Fitting a nanobody to the strands and helices of a glycosyltransferase

How can a nanobody hold a surface that mixes greasy side chains, charged groups and bare peptide backbone? Burying the greasy parts is favorable, but any polar group that loses its water along the way needs a new partner. That was the problem posed by a site on a family 2 glycosyltransferase from Bacillota, where the sequence used may represent just one domain. All the structures and binding effects described here were computed, and none was observed in an experiment.

The target sequence was: MSKVSIIVPIYKVENFLGRCINSIVNQSYKNLEIILVDDGSPDKCGVMIDEYKKSDSRIISLHKKNGGLSDARNYGMKYVTGEYVFFLDSDDYIELDTIEYLVENIKKTMLT

The starting nanobody, 121 residues long, was: QVQLVESGGGLVQAGGSLRLSCTASGYTSGITYLAWYRQAPGKERELVAAIESDGSTMYADSVKGRFTISRDNTKNTVSLQMDSLKPEDTAVYYCNALVRLEEFGMDRLFWGQGTQVTVSS

Structure prediction before any mutation:
């Protein structure tokens, strides 16, 4: 089963972050590496991602000085070990079968 | 399918220089990110340097000022110039490419087989 690394750059989204992370944790596709990148958020996001890490071993919580969306995304790339990478905005969420659907479509098309 | 072939590794004395090269072949138009990682025995693999399609670069703190990443888009080659080498730079160095899968909403990572760099004191 291919590993999918999900990178979530996070800044000032404490009111949306819970639904974002929960949509990832509850995916039907289980072989996930969940990379949460706190981009120096001044709100509760930093504490929140450390709490989520305690409840799901697939989560890697990272903290960096604020540098913007692209910088946070590239910081997350340092920790990627998956075959596939999925970028998700921290104020958004995905359907519970999204990753499974995407992986199945890629394998059906055989892009190698 | 993207294949990555590294070259330029070897044995060098401390203070010396090496230039690593990685050539990408296959479906290279989708490459958005090229990088060098390294892994020393008993350690986790770490990012050394990366370069995006727009030319933006990133370096690990341990190599800043000593290593320079560059790419040649016409030859699909990424290079790592390694100067002022130290014994702690000894590792297997891996080329890495991130390829956008436009129709599938995900990116795919490809890795080279790695090239050994050994720095003797």
């Amino acid at each position: 089963m291919s590993k999918v690394s999900i990178i979530v750059p996070i800044y000032k989204v404490e009111n949306f972050l819970g639904r974002c992370i929960n949509s990832i944790v509850n995916q039907s596709y289980k072989n996930l590496e969940i990379i949460l990148v706190d981009d120096g958020s001044p709100d509760k996001c930093g504490v929140m991602i450390d709490e989520y890490k305690k409840s799901d071993s697939r989560i890697i919580s990272l903290h960096k000085k604020n540098g913007g969306l692209s910088d946070a995304r590239n910081y997350g790339m340092k920790y990627v070990t998956g075959e596939y990478v999925f970028f998700l905005d921290s104020d958004d969420y995905i359907e519970l079968d999204t990753i499974e659907y995407l992986v199945e479509n890629i394998k059906k098309t055989m892009l190698t | 399918q993207v294949q990555l072939v590294e070259s330029g590794g070897g044995l060098v004395q401390a203070g010396g220089s090496l230039r690593l090269s990685c050539t990408a072949s296959g479906y290279t138009s989708g490459i958005t990110y090229l990088a060098w990682y390294r892994q020393a025995p008993g350690k986790e693999r770490e990012l050394v340097a990366a370069i995006e399609s727009d030319g933006s670069t990133m370096y690990a703190d341990s190599v800043k000022g000593r290593f320079t990443i560059s790419r040649d888009n016409t030859k699909n080659t990424v290079s790592l110039q390694m100067d002022s080498l130290k014994p702690e730079d000894t590792a297997v160095y891996y080329c890495n490419a991130l390829v956008r899968l436009e129709e599938f909403g995900m990116d795919r990572l490809f890795w080279g087989q790695g090239t050994q760099v050994t720095v003797s004191s």

Numbering runs sequentially along each chain and follows no antibody convention. In the starting model, the binder's third complementarity-determining loop, CDR3, lay along a target strand, where binder Asp107 and Leu109 made backbone hydrogen bonds to target Val85 and Glu83. Binder Met106 reached between that strand and the helix bearing target Leu102, Val103 and Ile106. The other two loops and part of the framework met a second target helix, around Asn74, Met77 and Lys78.

A script chose the changes. Each mutant was compared with the best design up to that point, which I will call the parent sequence.

We began in CDR3 with Met106 to Tyr, and the predicted call was far worse. The methionine had nestled among target Tyr84, Phe86, Leu102, Val103 and Ile106, whereas the mutant could not be placed on the target with confidence. A rigid ring tipped with a hydroxyl probably suited this oily hollow less well than a flexible chain did. Methionine stayed.

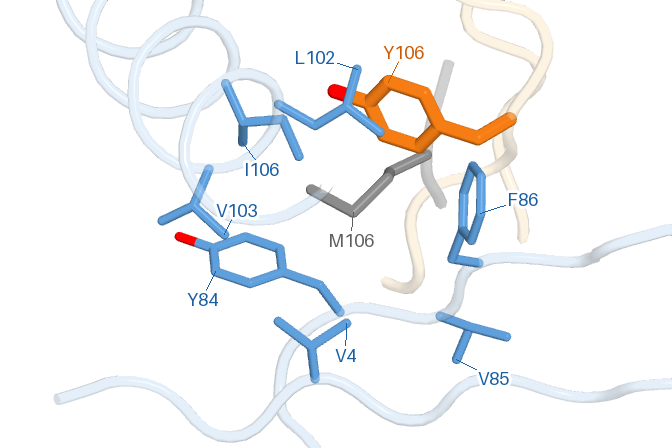
Binder Met106 to Tyr near target Tyr84, Phe86, Leu102, Val103 and Ile106, with the old side chain in gray, the new one in orange and target residues in blue. These views use one predicted model apiece and draw its polar contacts as dashes; the text goes by what most predictions agree on, which may be fewer bonds.

Introducing Leu101 to Gly, in the same loop, gave essentially no shift in predicted binding. The leucine had rested against target Tyr84 and Ile106. Glycine made no lasting contact, and binder Phe104 and Met106 also lost some packing, while framework Arg45 gained a hydrogen bond to the backbone of target Val80. The leucine seemed dispensable, but with nothing gained overall, the parent sequence stood.

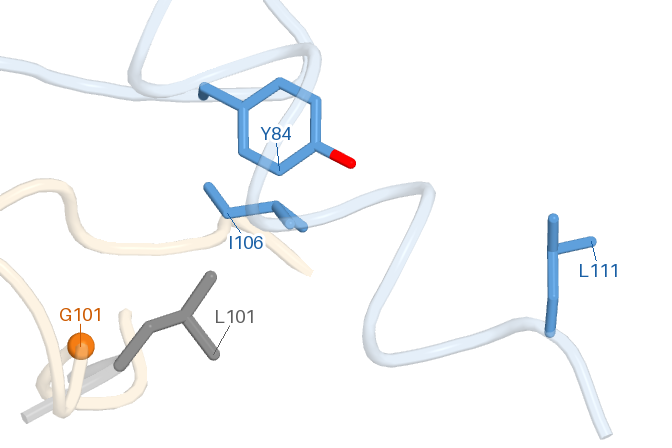
Binder Leu101 to Gly, with target Tyr84, Ile106 and Leu111.

Introduced into this binder, Gly105 to Met was a neutral change for predicted binding. This CDR3 glycine only grazed target Phe86, and so did the methionine. A greasy side chain has little to offer unless it finds a surface to bury, and this one apparently found none. It was not kept.

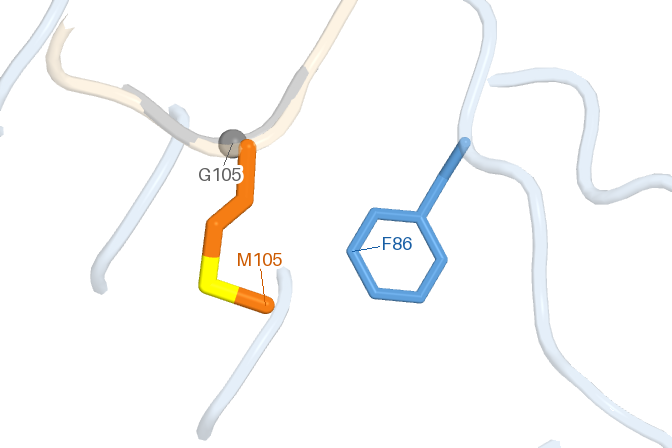
Binder Gly105 to Met, beside target Phe86.

For Leu101 to Gln, the computed call was no real difference. Glutamine still touched target Ile106 but gave up the leucine's contact with Tyr84. Since both a polar side chain and no side chain were tolerated, position 101 probably contributed little. The leucine remained.

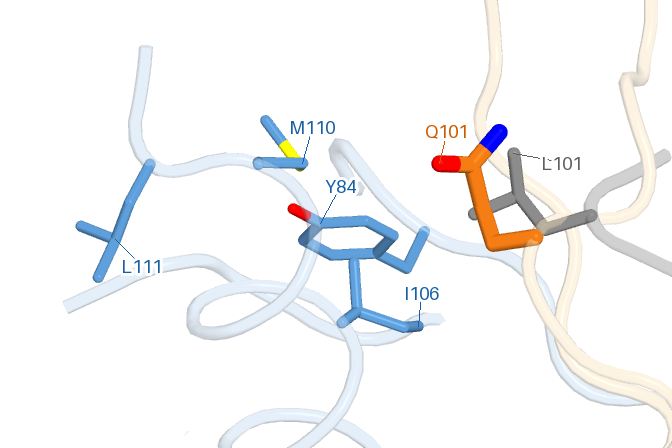
Binder Leu101 to Gln, with target Tyr84, Ile106, Met110 and Leu111.

With Tyr33 to Arg, in CDR1, what we got was an improvement in predicted binding. The tyrosine had packed against target Met77, which the arginine merely brushed. Elsewhere, framework Tyr37 settled against target Lys78 and Val80, and Arg45 against Thr81. In exchange, binder Glu52 lost its hydrogen bond to target Asn74, and Leu98 drew away from target Val85 and Phe87. The binder seemed to have shifted on the surface, but these contacts gave no clear reason for the gain. This mutant became the parent sequence.

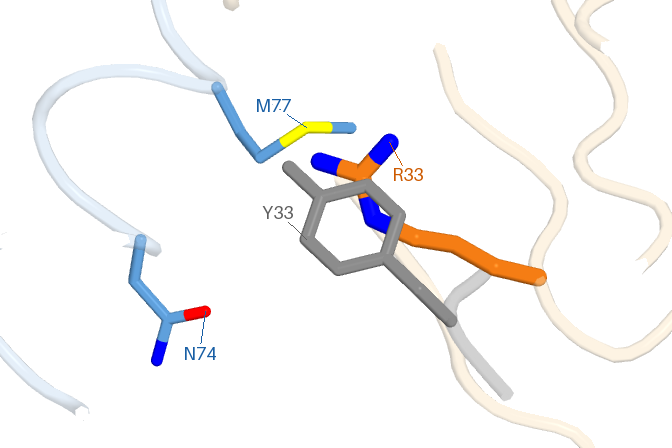
Binder Tyr33 to Arg, with target Asn74 and Met77.

In that new background, Leu109 to Asp in CDR3 was a large setback for predicted binding. The leucine had covered target Val80, Glu83 and Val85 while its backbone bonded to Glu83. With aspartate, no reliable arrangement of the complex emerged. A short carboxylate would be costly to bury against valines, and the nearby glutamate may have repelled it. The change was dropped.

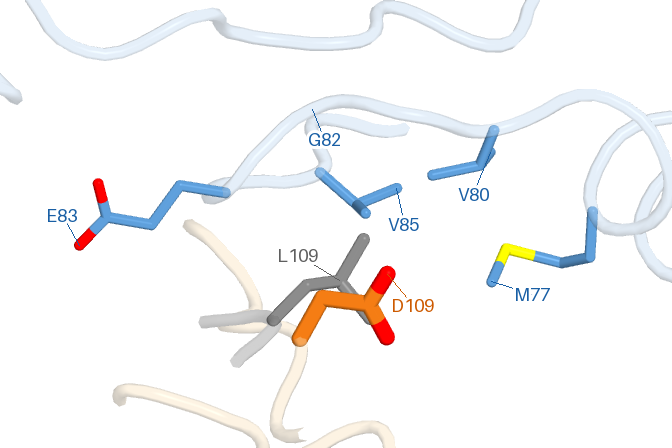
Binder Leu109 to Asp, with target Met77, Val80, Glu83 and Val85.

Next came Met106 to Asp, for which the predicted call was much worse. In this parent sequence the methionine touched target Val4 as well as Tyr84, Phe86, Leu102, Val103 and Ile106. The mutant had no dependable binding geometry. Aspartate would both underfill the hollow and bring a charge with no partner there, which plausibly explained the loss. We kept methionine.

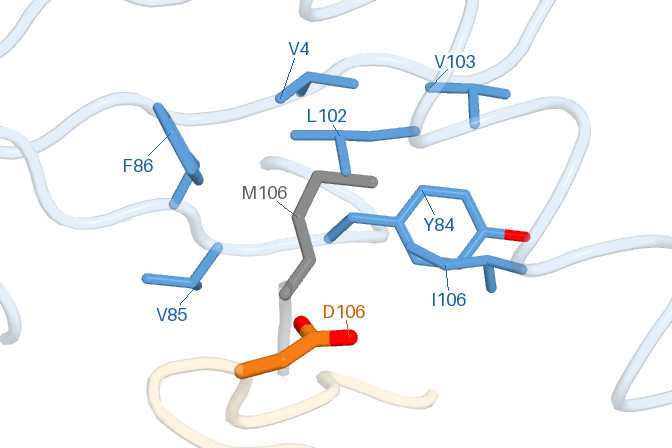
Binder Met106 to Asp, among target Val4, Tyr84, Phe86, Leu102, Val103 and Ile106.

Introducing Leu109 to Lys brought a decline in predicted binding. Lysine preserved the backbone bond to target Glu83 and the packing on Val80 and Val85, and it added hydrogen bonds to the backbone of Val80 and Gly82. Binder Tyr37, however, lost its hydrogen bond to target Met77, along with its packing. The new bonds may not have repaid the cost of taking a charged amine partly out of water. Leucine stayed.

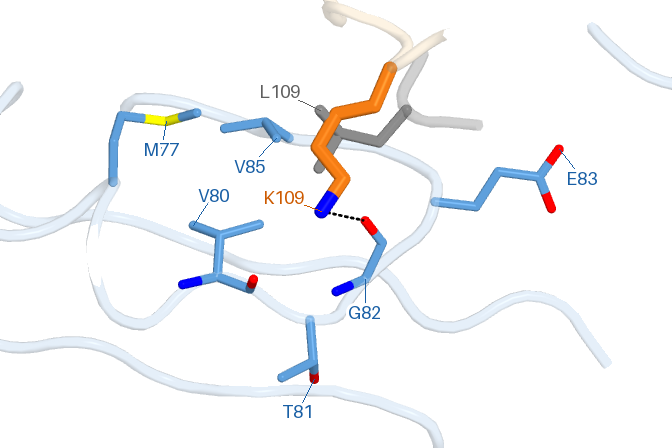
Binder Leu109 to Lys, with target Val80, Gly82, Glu83 and Val85.

Placed in CDR3, Asp107 to Met was neutral for predicted binding. The aspartate had held target Val85 through a backbone hydrogen bond, which methionine retained while adding side-chain contact with Phe87. Binder Leu98 regained target Val85 and Phe87, and the framework packing that had arrived with Arg33 disappeared. The backbone bond seemed to matter more than the side chain, and the parent sequence was unchanged.

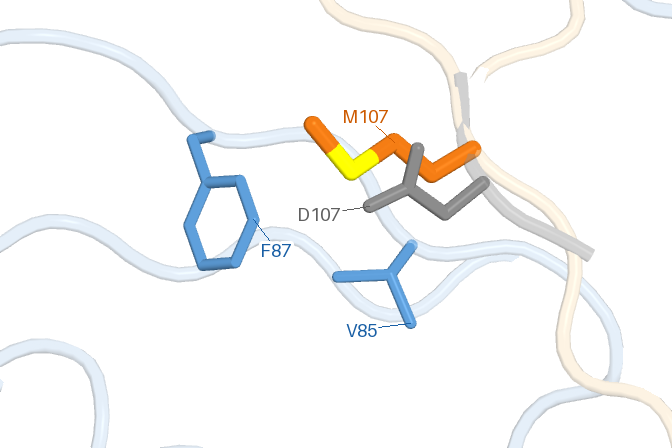
Binder Asp107 to Met, with target Val85 and Phe87.

One residue along, for Arg108 to Tyr, the computed call was far worse. Arginine had lain against target Tyr84. Tyrosine kept that contact, added packing on target Glu83 and Met110, and hydrogen bonded to Glu83. The same framework packing was lost, but that had just happened without penalty, so the contacts did not explain a drop this large. A busier interface need not be a better one, and arginine was retained.

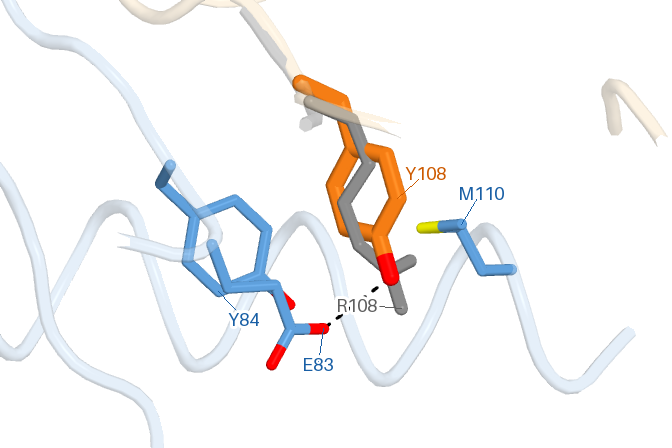
Binder Arg108 to Tyr, with target Glu83, Tyr84 and Met110.

Introducing Met58 to His in CDR2 together with Met106 to Tyr produced a steep decline in predicted binding. Met58 had only skimmed target Asn74, whereas Met106 had filled the hollow beside Phe86. The double mutant found no convincing position on the target. Tyrosine alone had done the same to the starting design, so it was the likely cause, and the histidine could not be judged. Neither was kept.

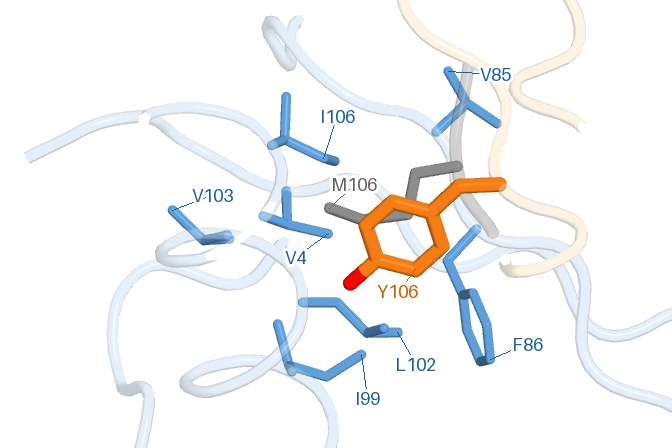
Binder Met106 to Tyr in the mutant also carrying Met58 to His, with target Val4, Phe86, Leu102, Val103 and Ile106.

Introduced into the parent sequence, Met106 to Phe was a setback for predicted binding. The ring reached all of the methionine's partners and target Ile99 besides, while binder Tyr37 and Arg45 lost their packing. Phenylalanine could still be seated where tyrosine could not, which suggested that the hydroxyl was part of the earlier trouble. Yet greasiness alone was insufficient, and the hollow seemed to prefer a slender, flexible occupant. Methionine remained.

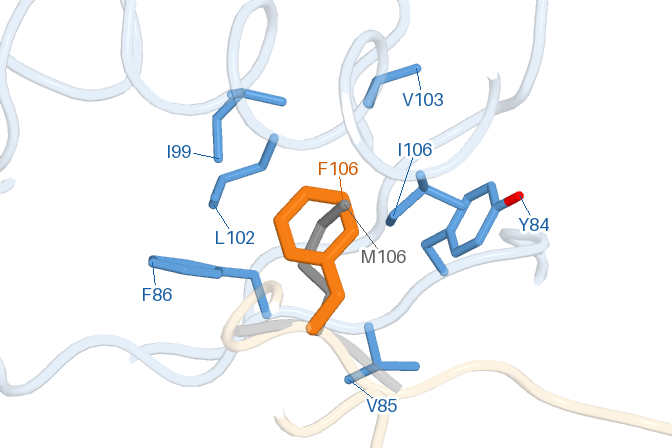
Binder Met106 to Phe, with target Tyr84, Phe86, Ile99, Leu102, Val103 and Ile106.

For Asp107 to Lys, the predicted call was no appreciable difference. Like methionine before it, lysine maintained the backbone bond to target Val85 and leaned on Phe87. That even a reversal of charge went unpenalized supported the idea that this position worked mainly through its backbone. The change was not adopted.

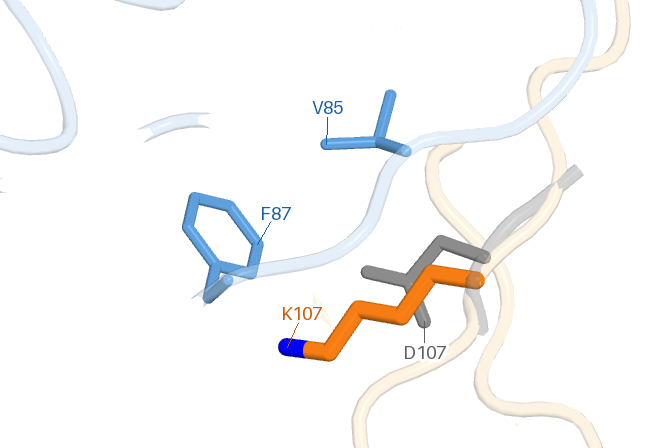
Binder Asp107 to Lys, with target Val85 and Phe87.

Combining Phe104 to Met with Arg108 to Val, both in CDR3, gave little shift in predicted binding. At position 104, contact with target Ile106 and Thr109 became contact with Asn105 and Ile106. At position 108, valine kept target Tyr84 and added Ile106. Arginine therefore did not look essential, although the two changes could have offset each other. The parent sequence stood.

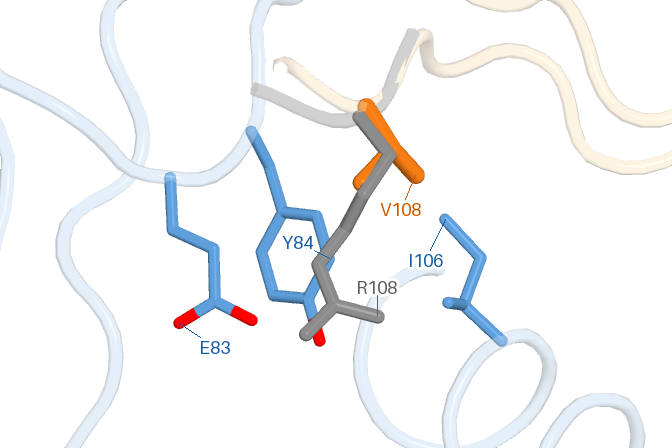
Binder Arg108 to Val in the mutant also carrying Phe104 to Met, with target Glu83, Tyr84 and Ile106.

In this binder, Leu109 to Glu was a setback for predicted binding. Glutamate touched only target Met77, giving up the leucine's packing and its backbone bond to Glu83. Binder Arg33 and Glu52 gained hydrogen bonds to target Asn74, while Tyr37 lost its bond to Met77. Charges of both signs had now fared poorly here, as one might expect on a largely nonpolar patch. Glutamate was discarded.

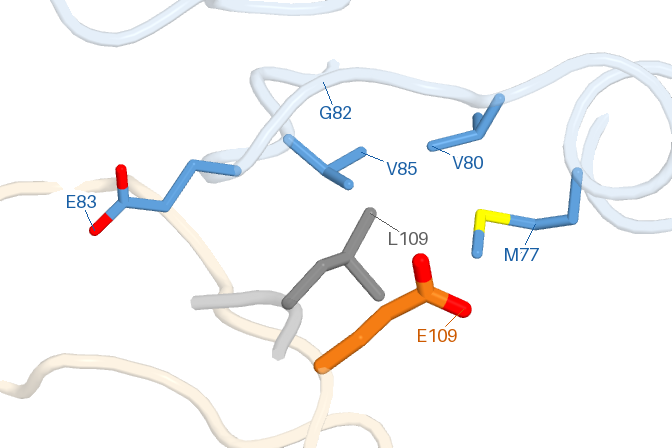
Binder Leu109 to Glu, with target Met77, Val80, Glu83 and Val85.

For Leu109 to Met, the predicted call was better. Methionine preserved the backbone bond to target Glu83 and the contact with Val85, and reached Met77 where leucine had touched Val80. Binder Leu98 also regained target Val85, though Tyr37 and Arg45 lost their packing. An unbranched, uncharged chain may have spanned the space between strand and helix more comfortably. This became the parent sequence, carrying Arg33 and Met109.

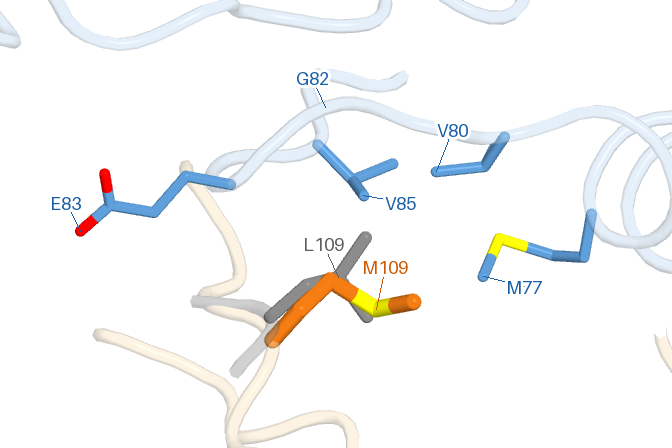
Binder Leu109 to Met, with target Met77, Val80, Glu83 and Val85.

Introducing Phe104 to Pro along with Asp107 to Ser in CDR3 gave an improvement in predicted binding. The phenylalanine had covered target Asn105, Ile106 and Thr109, whereas proline only lightly met Phe86 and Leu102. Binder Glu103 now packed along the helix at target Leu102, Asn105 and Ile106, and Met106 lost contact with target Val103. Serine kept the backbone bond to target Val85. Proline restricts the backbone and may have reshaped the loop, but neither change was tried alone, so the credit could not be divided. Both were kept.

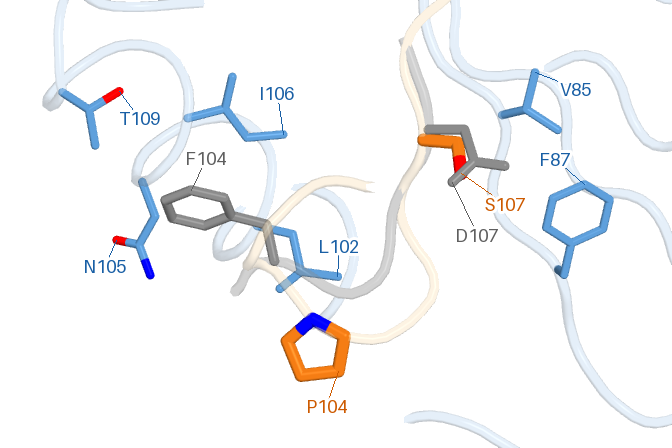
Binder Phe104 to Pro and Asp107 to Ser, with target Val85, Phe87, Leu102, Asn105, Ile106 and Thr109.

That mutant was the best design overall. It carried Tyr33 to Arg, Phe104 to Pro, Asp107 to Ser and Leu109 to Met, and was predicted to bind far better than the starting nanobody, with a confidently modelled interface.

Its sequence was: QVQLVESGGGLVQAGGSLRLSCTASGYTSGITRLAWYRQAPGKERELVAAIESDGSTMYADSVKGRFTISRDNTKNTVSLQMDSLKPEDTAVYYCNALVRLEEPGMSRMFWGQGTQVTVSS

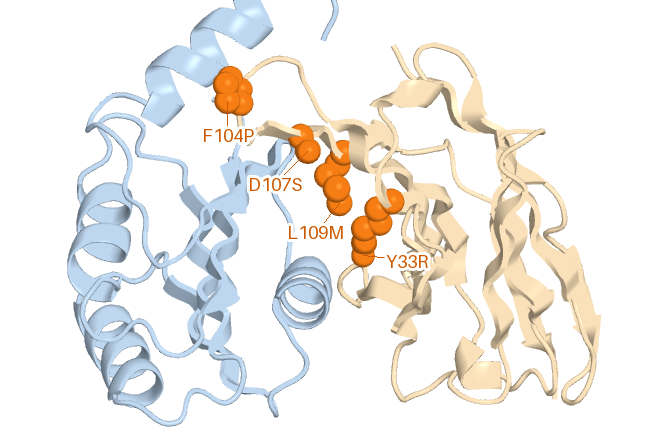
The whole final complex, with the target in pale blue, the binder in pale orange and the side chains that differ from the start as orange spheres.

So what did this target want from a binder? The predictions favored a CDR3 paired along the target strand, with the backbones of binder Gly105, Ser107 and Met109 bonded to target Phe87, Val85 and Glu83. They also favored flexible, nonpolar side chains at binder positions 106 and 109. Methionine did best of those tried at both, one filling the hollow around target Phe86, Leu102 and Ile106, the other lying across target Met77 and Val85.

Around that core, the best model had binder Leu98 on target Met77, Val85 and Phe87, and binder Arg108 in a salt bridge with target Glu83. Arginine was favored over tyrosine at binder position 33, and Pro104 and Ser107 were favored as a pair. Binder positions 101, 105 and 107 tolerated the single changes tried. The things to avoid, on these predictions, were aromatic rings or aspartate at binder position 106, a charge of either sign at 109, and tyrosine at 108, even where the new side chain made extra contacts.